Designing a nanobody against a RuvB winged helix domain

The target, a bacterial RuvB C-terminal winged helix domain-containing protein (possibly one domain of it): MRRCGGDGTITLETARDALEMIQVDSMGLDHIDHKMLDSIIRNFRGGPVGLETIAATIGEESQTIEDVYEPYLLQIGFLQRTPRGRMVTEQAYRHMGIPYPKKQD

The starting nanobody (VHH): QVQLQESGGGLVQAGGSLRLSCAGSGRTLSFRQVAWFRQAPGKEREFVSSIWWSDGDTVYRDSVKGRFTIARDNAANAVYLQMNSLKPEDTAVYYCAADLVEDSHLYWGQGTQVTVSS

The site combined helical target residues (Lys35, Asn43, Phe44, Glu52, Thr53, Ala56, Thr57) with loop residues (Arg45, Pro48 to Gly50, Arg84), mixing hydrophobic surface with charged side chains. The starting binder met it with all three CDRs and framework residues including Phe37, Phe47 and Trp108. Numbering is sequential along each chain, rather than by an antibody scheme.

All structures and outcomes here were computed from models of the complex, and none was measured. Each design was made from the best one so far, the working design, and compared with it.

Design 1. S54D, in CDR2, lowered predicted affinity. Ser54 had no steady contact, whereas Asp54 formed a salt bridge with target Arg45. However, the binder lost its Glu44 salt bridge to target Lys35, Arg32's contact with target Val49, and Ser104's backbone hydrogen bond to target Glu52. These losses may have outweighed the new ion pair, and the edit was dropped.

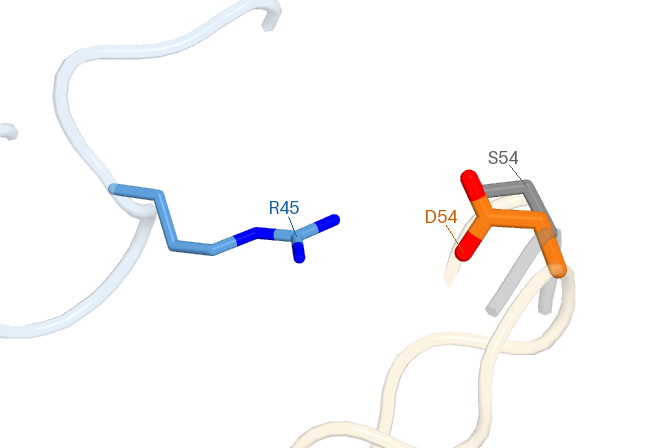
S54D beside target Arg45, with the old side chain gray, the new one orange and target residues blue. The close-ups each come from a single predicted structure, whose polar contacts are dashed; some don't hold up in repeat predictions, and the text doesn't count them.

Design 2. With Q33E in CDR1, the design came out far behind in the prediction. Gln33 had rested against target Phe44, and the glutamate version could not be placed reliably on the target. A charge beside an aromatic ring may have been costly in this arrangement, but there were no new contacts to check that against.

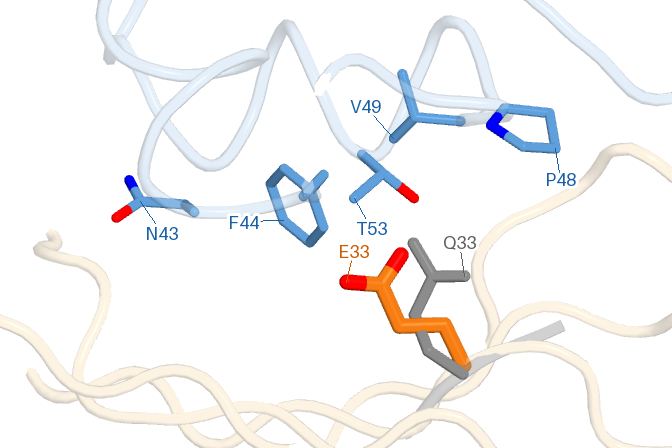
Q33E laid onto the earlier pose, near target Phe44, Pro48, Val49 and Thr53.

Design 3. W52Y in CDR2 plus L106Y in CDR3 was far inferior by the score. Trp52 had covered target Phe44, Arg45 and Pro48, while Leu106 touched Glu52 and Thr53 and hydrogen-bonded to Glu52 through its backbone. No dependable complex emerged. One edit shrank a ring and the other added bulk, and their effects could not be separated.

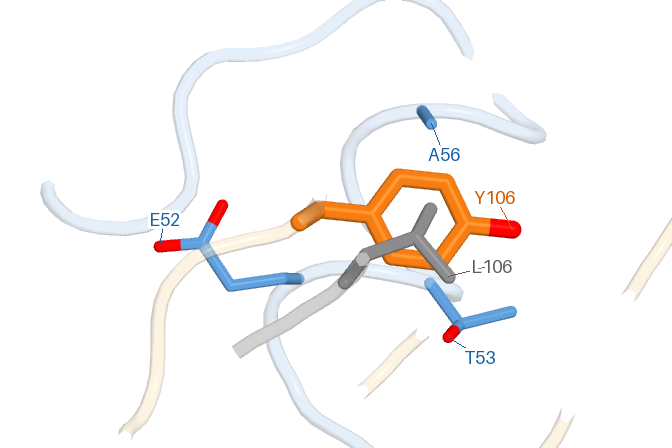
L106Y with target Glu52, Thr53 and Ala56.

Design 4. T58A, in CDR2, raised predicted affinity. Neither threonine nor alanine held a steady target contact, so the effect was presumably indirect. Binder Gln33 gained a hydrogen bond to the backbone of target Pro48 and binder Phe47 reached target Thr57, although the salt bridge to Lys35 went. This became the working design.

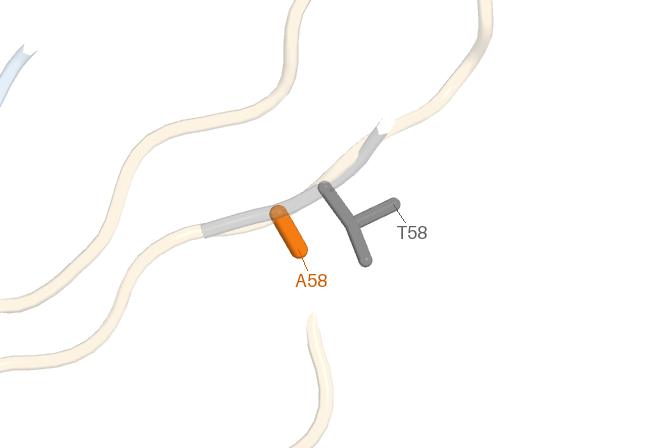
T58A, with no target residue close enough to draw.

Design 5. Combining R32S and Q33R in CDR1 made predicted affinity much lower. Arg32 had lain against target Pro48 and Val49 and hydrogen-bonded to the Arg84 backbone, while Gln33 engaged Phe44 and the Pro48 backbone. The model found no convincing placement. Either shortening position 32 or adding a long cation at 33 could have been responsible.

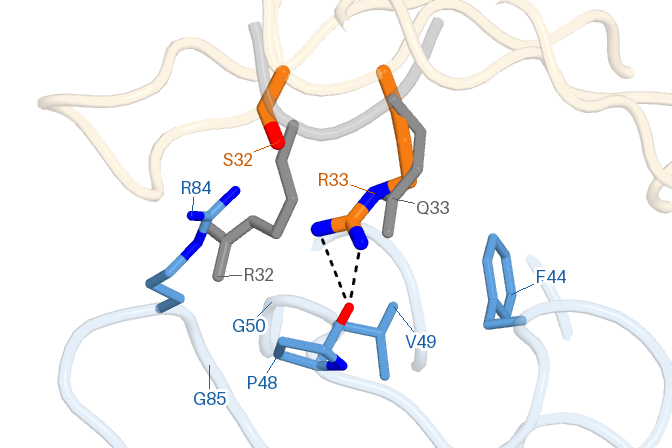
R32S and Q33R near target Phe44, Pro48, Val49 and Arg84.

Design 6. D57E, in CDR2, came out about level in the prediction. Glutamate lay against target Arg45 and formed a salt bridge with it, just as aspartate had. The flexible arginine apparently accommodated either length of acid, and the working design kept Asp57.

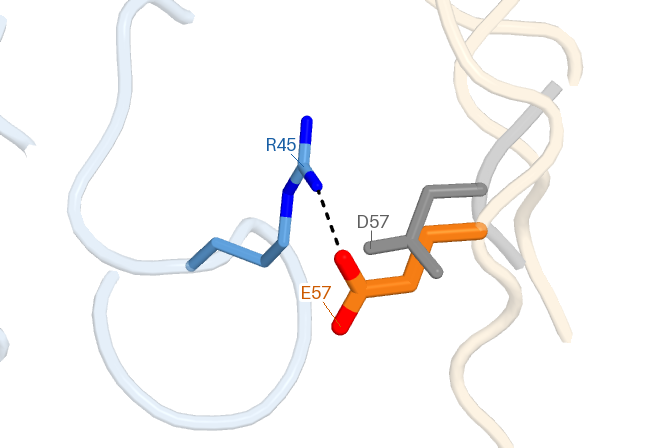
D57E beside target Arg45.

Design 7. The CDR3 edit D99E was inferior by the score. Glu99 preserved the aspartate's hydrogen bonds to target Thr53 and the Gly50 backbone, and also touched Val49. But binder Arg32 lost Val49, Trp52 lost Phe44, and Ser104 lost its backbone bond to Glu52. The extra methylene may have nudged these neighbors out of place.

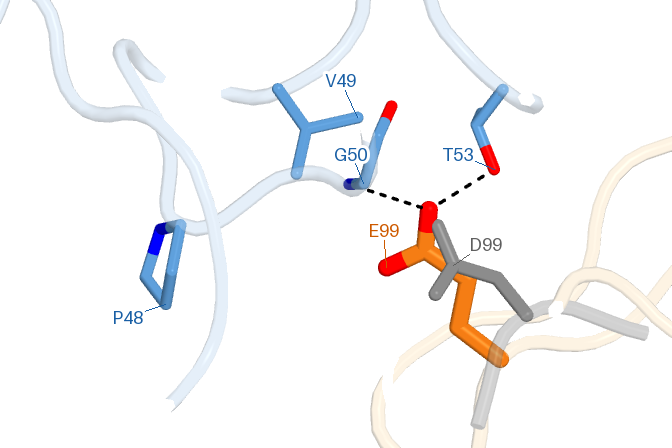
D99E among target Pro48, Val49, Gly50 and Thr53.

Design 8. Q33E in CDR1 together with H105K in CDR3 came out ahead in the prediction, and the binder shifted on the target. Position 33 left Phe44 and Pro48, and its carboxylate hydrogen-bonded to Thr53 and the Gly50 backbone, previously the partners of binder Asp99. Lys105 held no steady contact, giving up the histidine's hydrogen bond and packing with target Glu52.

Binder Arg32 traded Pro48 and Val49 for packing against Arg84 and a hydrogen bond to the Pro83 backbone. Trp52 reached Val49, while Ser50 lost its bond to the Asn43 backbone. Q33E alone had fared badly in design 2, before T58A, and H105K was never tried alone, so neither could take sole credit. Both entered the working design.

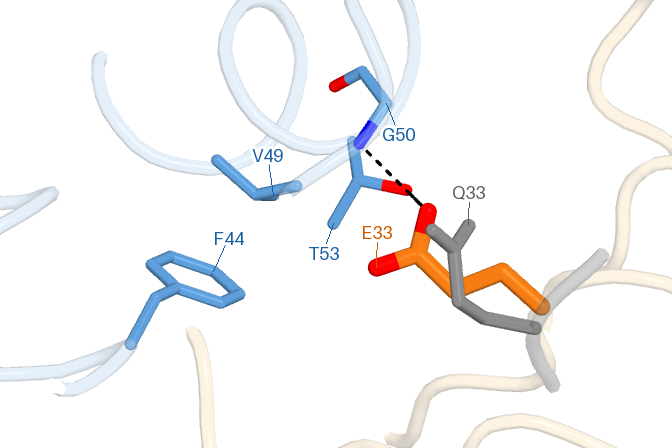
Q33E with the old binder laid onto the new pose, near target Phe44, Val49, Gly50 and Thr53.

Design 9. D99E, tried in the shifted pose, gave lower predicted affinity. Asp99 now had no steady contact, and Glu99 only grazed target Gly50. The contacts did not explain the decline, but the longer acid had now lost in both poses.

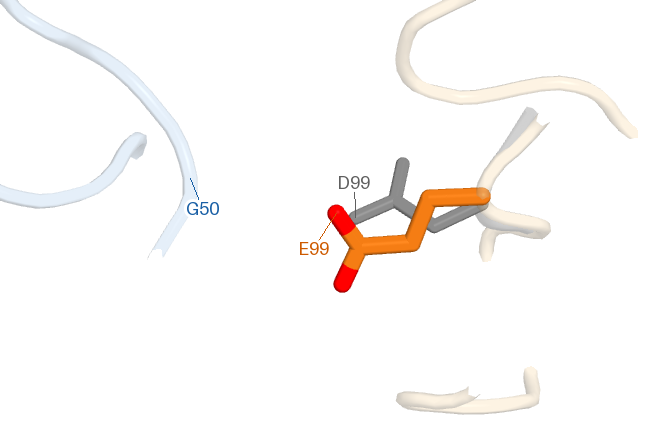
D99E near target Gly50.

Design 10. W52M, in CDR2, fell far behind in the prediction. Trp52 had been lying against target Val49 and Arg84 and hydrogen-bonding to the Pro48 backbone. Methionine only brushed Pro48 and Arg84, and binder Arg32 lost its hold on Pro83 and Arg84. A flexible chain seemed a poor substitute for the broad, flat indole.

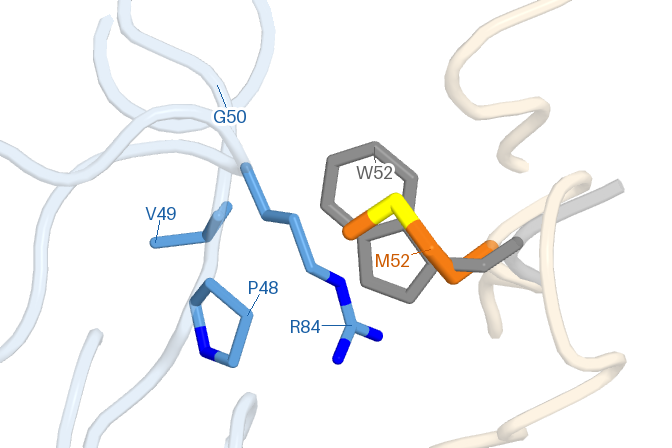
W52M among target Pro48, Val49, Gly50 and Arg84.

Design 11. Predicted affinity was far lower with D57N in CDR2. Asp57 had formed a salt bridge with target Arg45, and the asparagine version yielded no reliable complex. Since the amide is almost the same size, the missing charge was the likely cause.

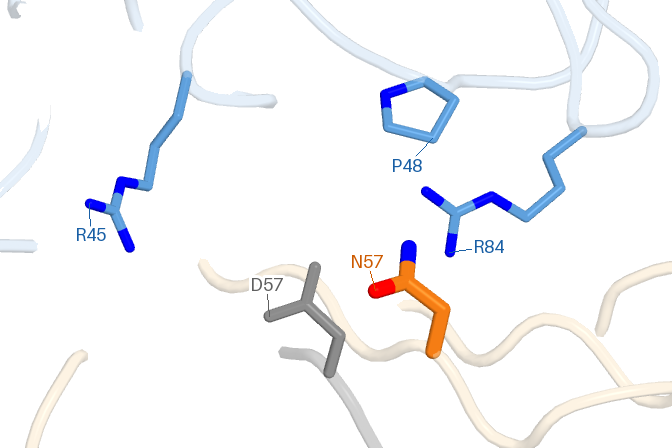
D57N near target Arg45, Pro48 and Arg84.

Design 12. W52G, in CDR2, was much inferior by the score. Glycine removed the whole side chain that had met target Pro48, Val49 and Arg84, and the model could not settle on a placement. An empty space and a looser loop were plausible reasons.

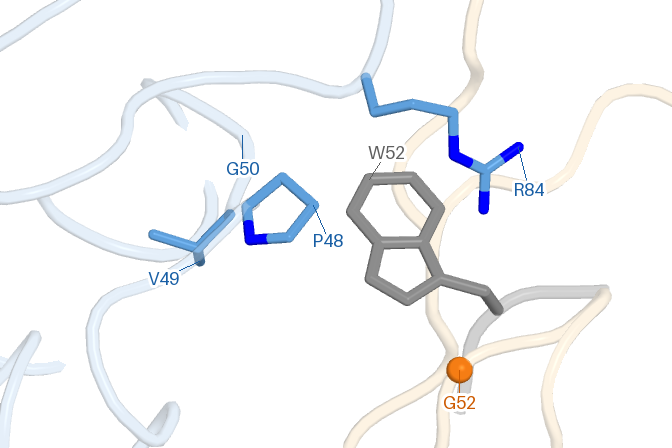
W52G with target Pro48, Val49, Gly50 and Arg84.

Design 13. The CDR2 edit D55G came out far behind in the prediction. Asp55, originally paired with target Arg45, now formed a salt bridge with Arg84. With glycine, the complex became uncertain, suggesting that this ion pair helped hold the loop on the target.

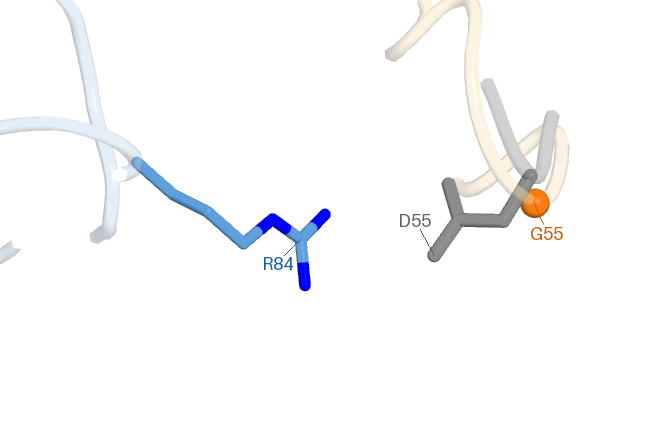
D55G beside target Arg84.

Design 14. D57G, also in CDR2, sharply lowered predicted affinity. It removed the acid facing target Arg45 and left no trustworthy placement. With glutamate tolerated earlier, and both asparagine and glycine failing, position 57 appeared to need a negative charge.

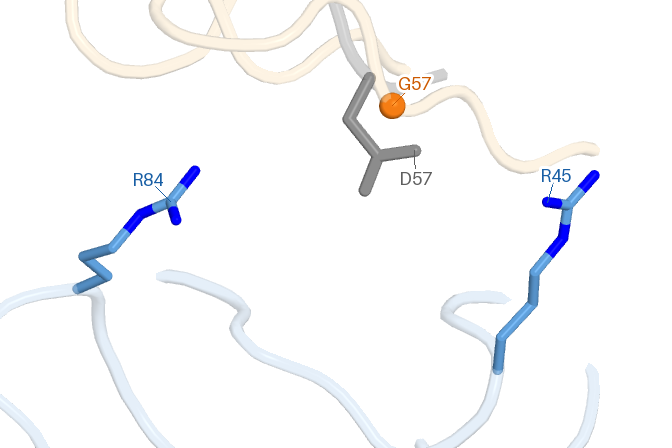
D57G near target Arg45 and Arg84.

Design 15. With L106S in CDR3, the design was far inferior by the score. Leu106 had rested against target Glu52, and the serine version could not be docked with confidence. A small polar group probably could not replace leucine's nonpolar bulk, whether against the target or within the binder.

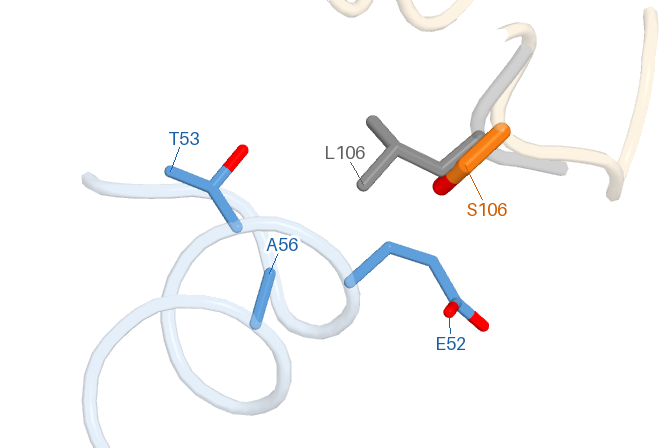
L106S laid onto the earlier pose, near target Glu52, Thr53 and Ala56.

Design 16. S54D, revisited in CDR2, gave higher predicted affinity. Ser54 was by now hydrogen-bonded to target Arg84, and aspartate turned that contact into a salt bridge with no losses elsewhere. In design 1 the same edit had paired with Arg45 and cost other contacts, so its value seemed to depend on the pose. It joined the working design.

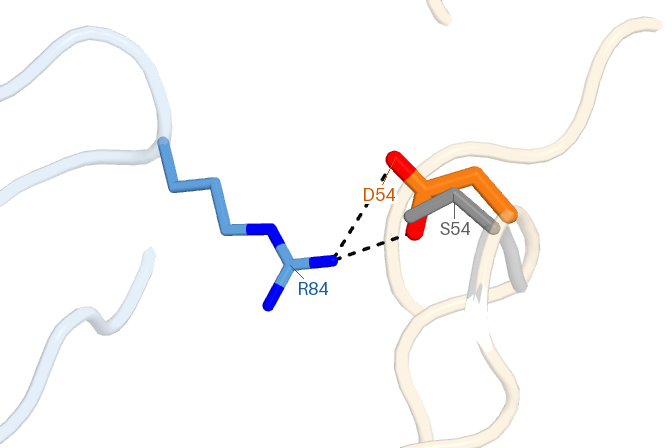
S54D beside target Arg84.

Design 17. W52T, in CDR2, finished far behind in the prediction. Trp52 had covered target Val49 and Arg84, and threonine produced no credible complex. Its short, branched side chain presumably could not span the two.

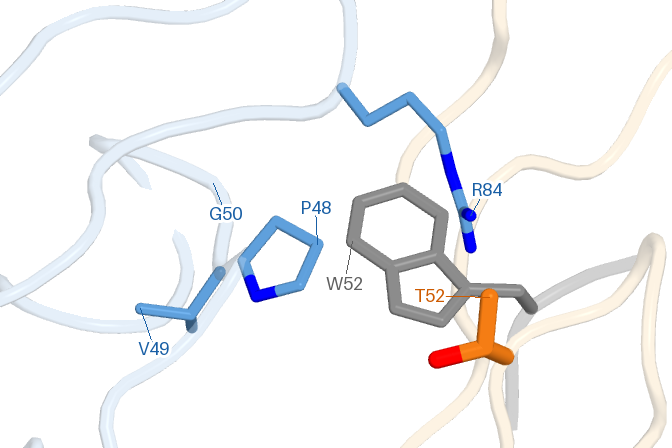
W52T among target Pro48, Val49, Gly50 and Arg84.

Design 18. Predicted affinity dropped with D55E in CDR2. The aspartate's salt bridge with target Arg84 dwindled to a glancing contact. Binder Asp57 switched from target Arg45 to Arg84, Ala58 lost its backbone hydrogen bond to that Arg45, and binder Lys65 came close to it, like charge against like. The Glu44 bridge to target Lys35, which had returned, was lost too. Here the acid's length evidently mattered as well as its charge.

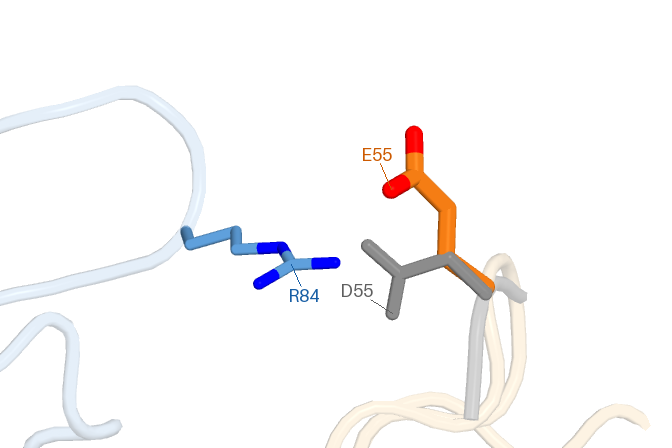
D55E beside target Arg84.

Design 19. The CDR2 pair W52Y and V59D was inferior by the score. Tyr52 stayed against target Arg84 and hydrogen-bonded to its backbone, but lost Val49. Val59 had touched target Asn43, Phe44 and Arg45, whereas Asp59 kept Phe44, lost Asn43 and formed a salt bridge with Arg45. Binder Arg32 let go of Pro83 and Arg84, as it had with W52M. That hinted at a supporting role for tryptophan, though neither edit was isolated.

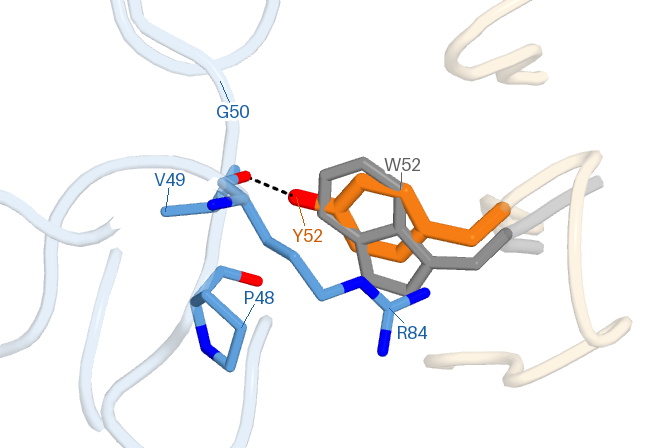
W52Y among target Pro48, Val49, Gly50 and Arg84.

The best overall was design 16, carrying Q33E, S54D, T58A and H105K. It came out far ahead of the start in the prediction, with a confidently modelled interface.

Its sequence: QVQLQESGGGLVQAGGSLRLSCAGSGRTLSFREVAWFRQAPGKEREFVSSIWWDDGDAVYRDSVKGRFTIARDNAANAVYLQMNSLKPEDTAVYYCAADLVEDSKLYWGQGTQVTVSS

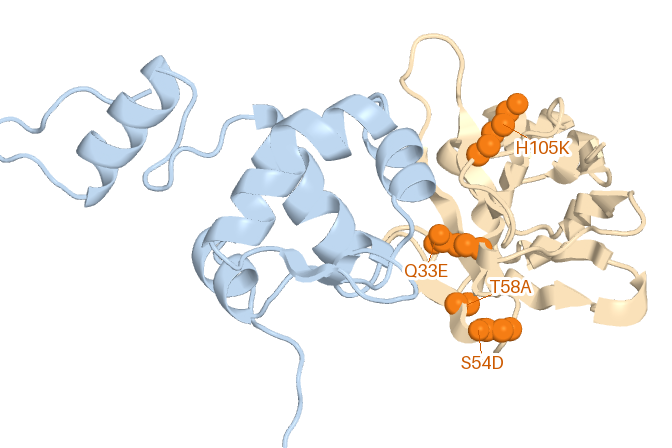
The whole final complex, with the target pale blue, the binder pale orange and side chains that differ from the start as orange spheres.

For this target, the predictions favored acids in CDR2 facing the two loop arginines: aspartates at binder positions 54 and 55 for Arg84, and an acid at 57 for Arg45. They also favored tryptophan at 52, lying across target Val49 and Arg84, with binder Arg32 bonding to the backbones of Pro83 and Arg84. Glu33 suited target Gly50 and Thr53, but was favored only in the shifted pose, alongside Lys105 and Ala58.

Nonpolar side chains carried much of the remaining modelled interface. Binder Leu106 lay against target Glu52, Val59 and Phe47 covered Asn43 and Phe44, and Phe37 and Trp108 met Ala56. Of these, only Leu106 was tested alone.

The predictions argued against smaller residues at 52, serine at 106, removing the charge at 55 or 57, and lengthening the acid at 55 or 99. An added salt bridge was favored when the surrounding contacts survived, but not when it came at their expense.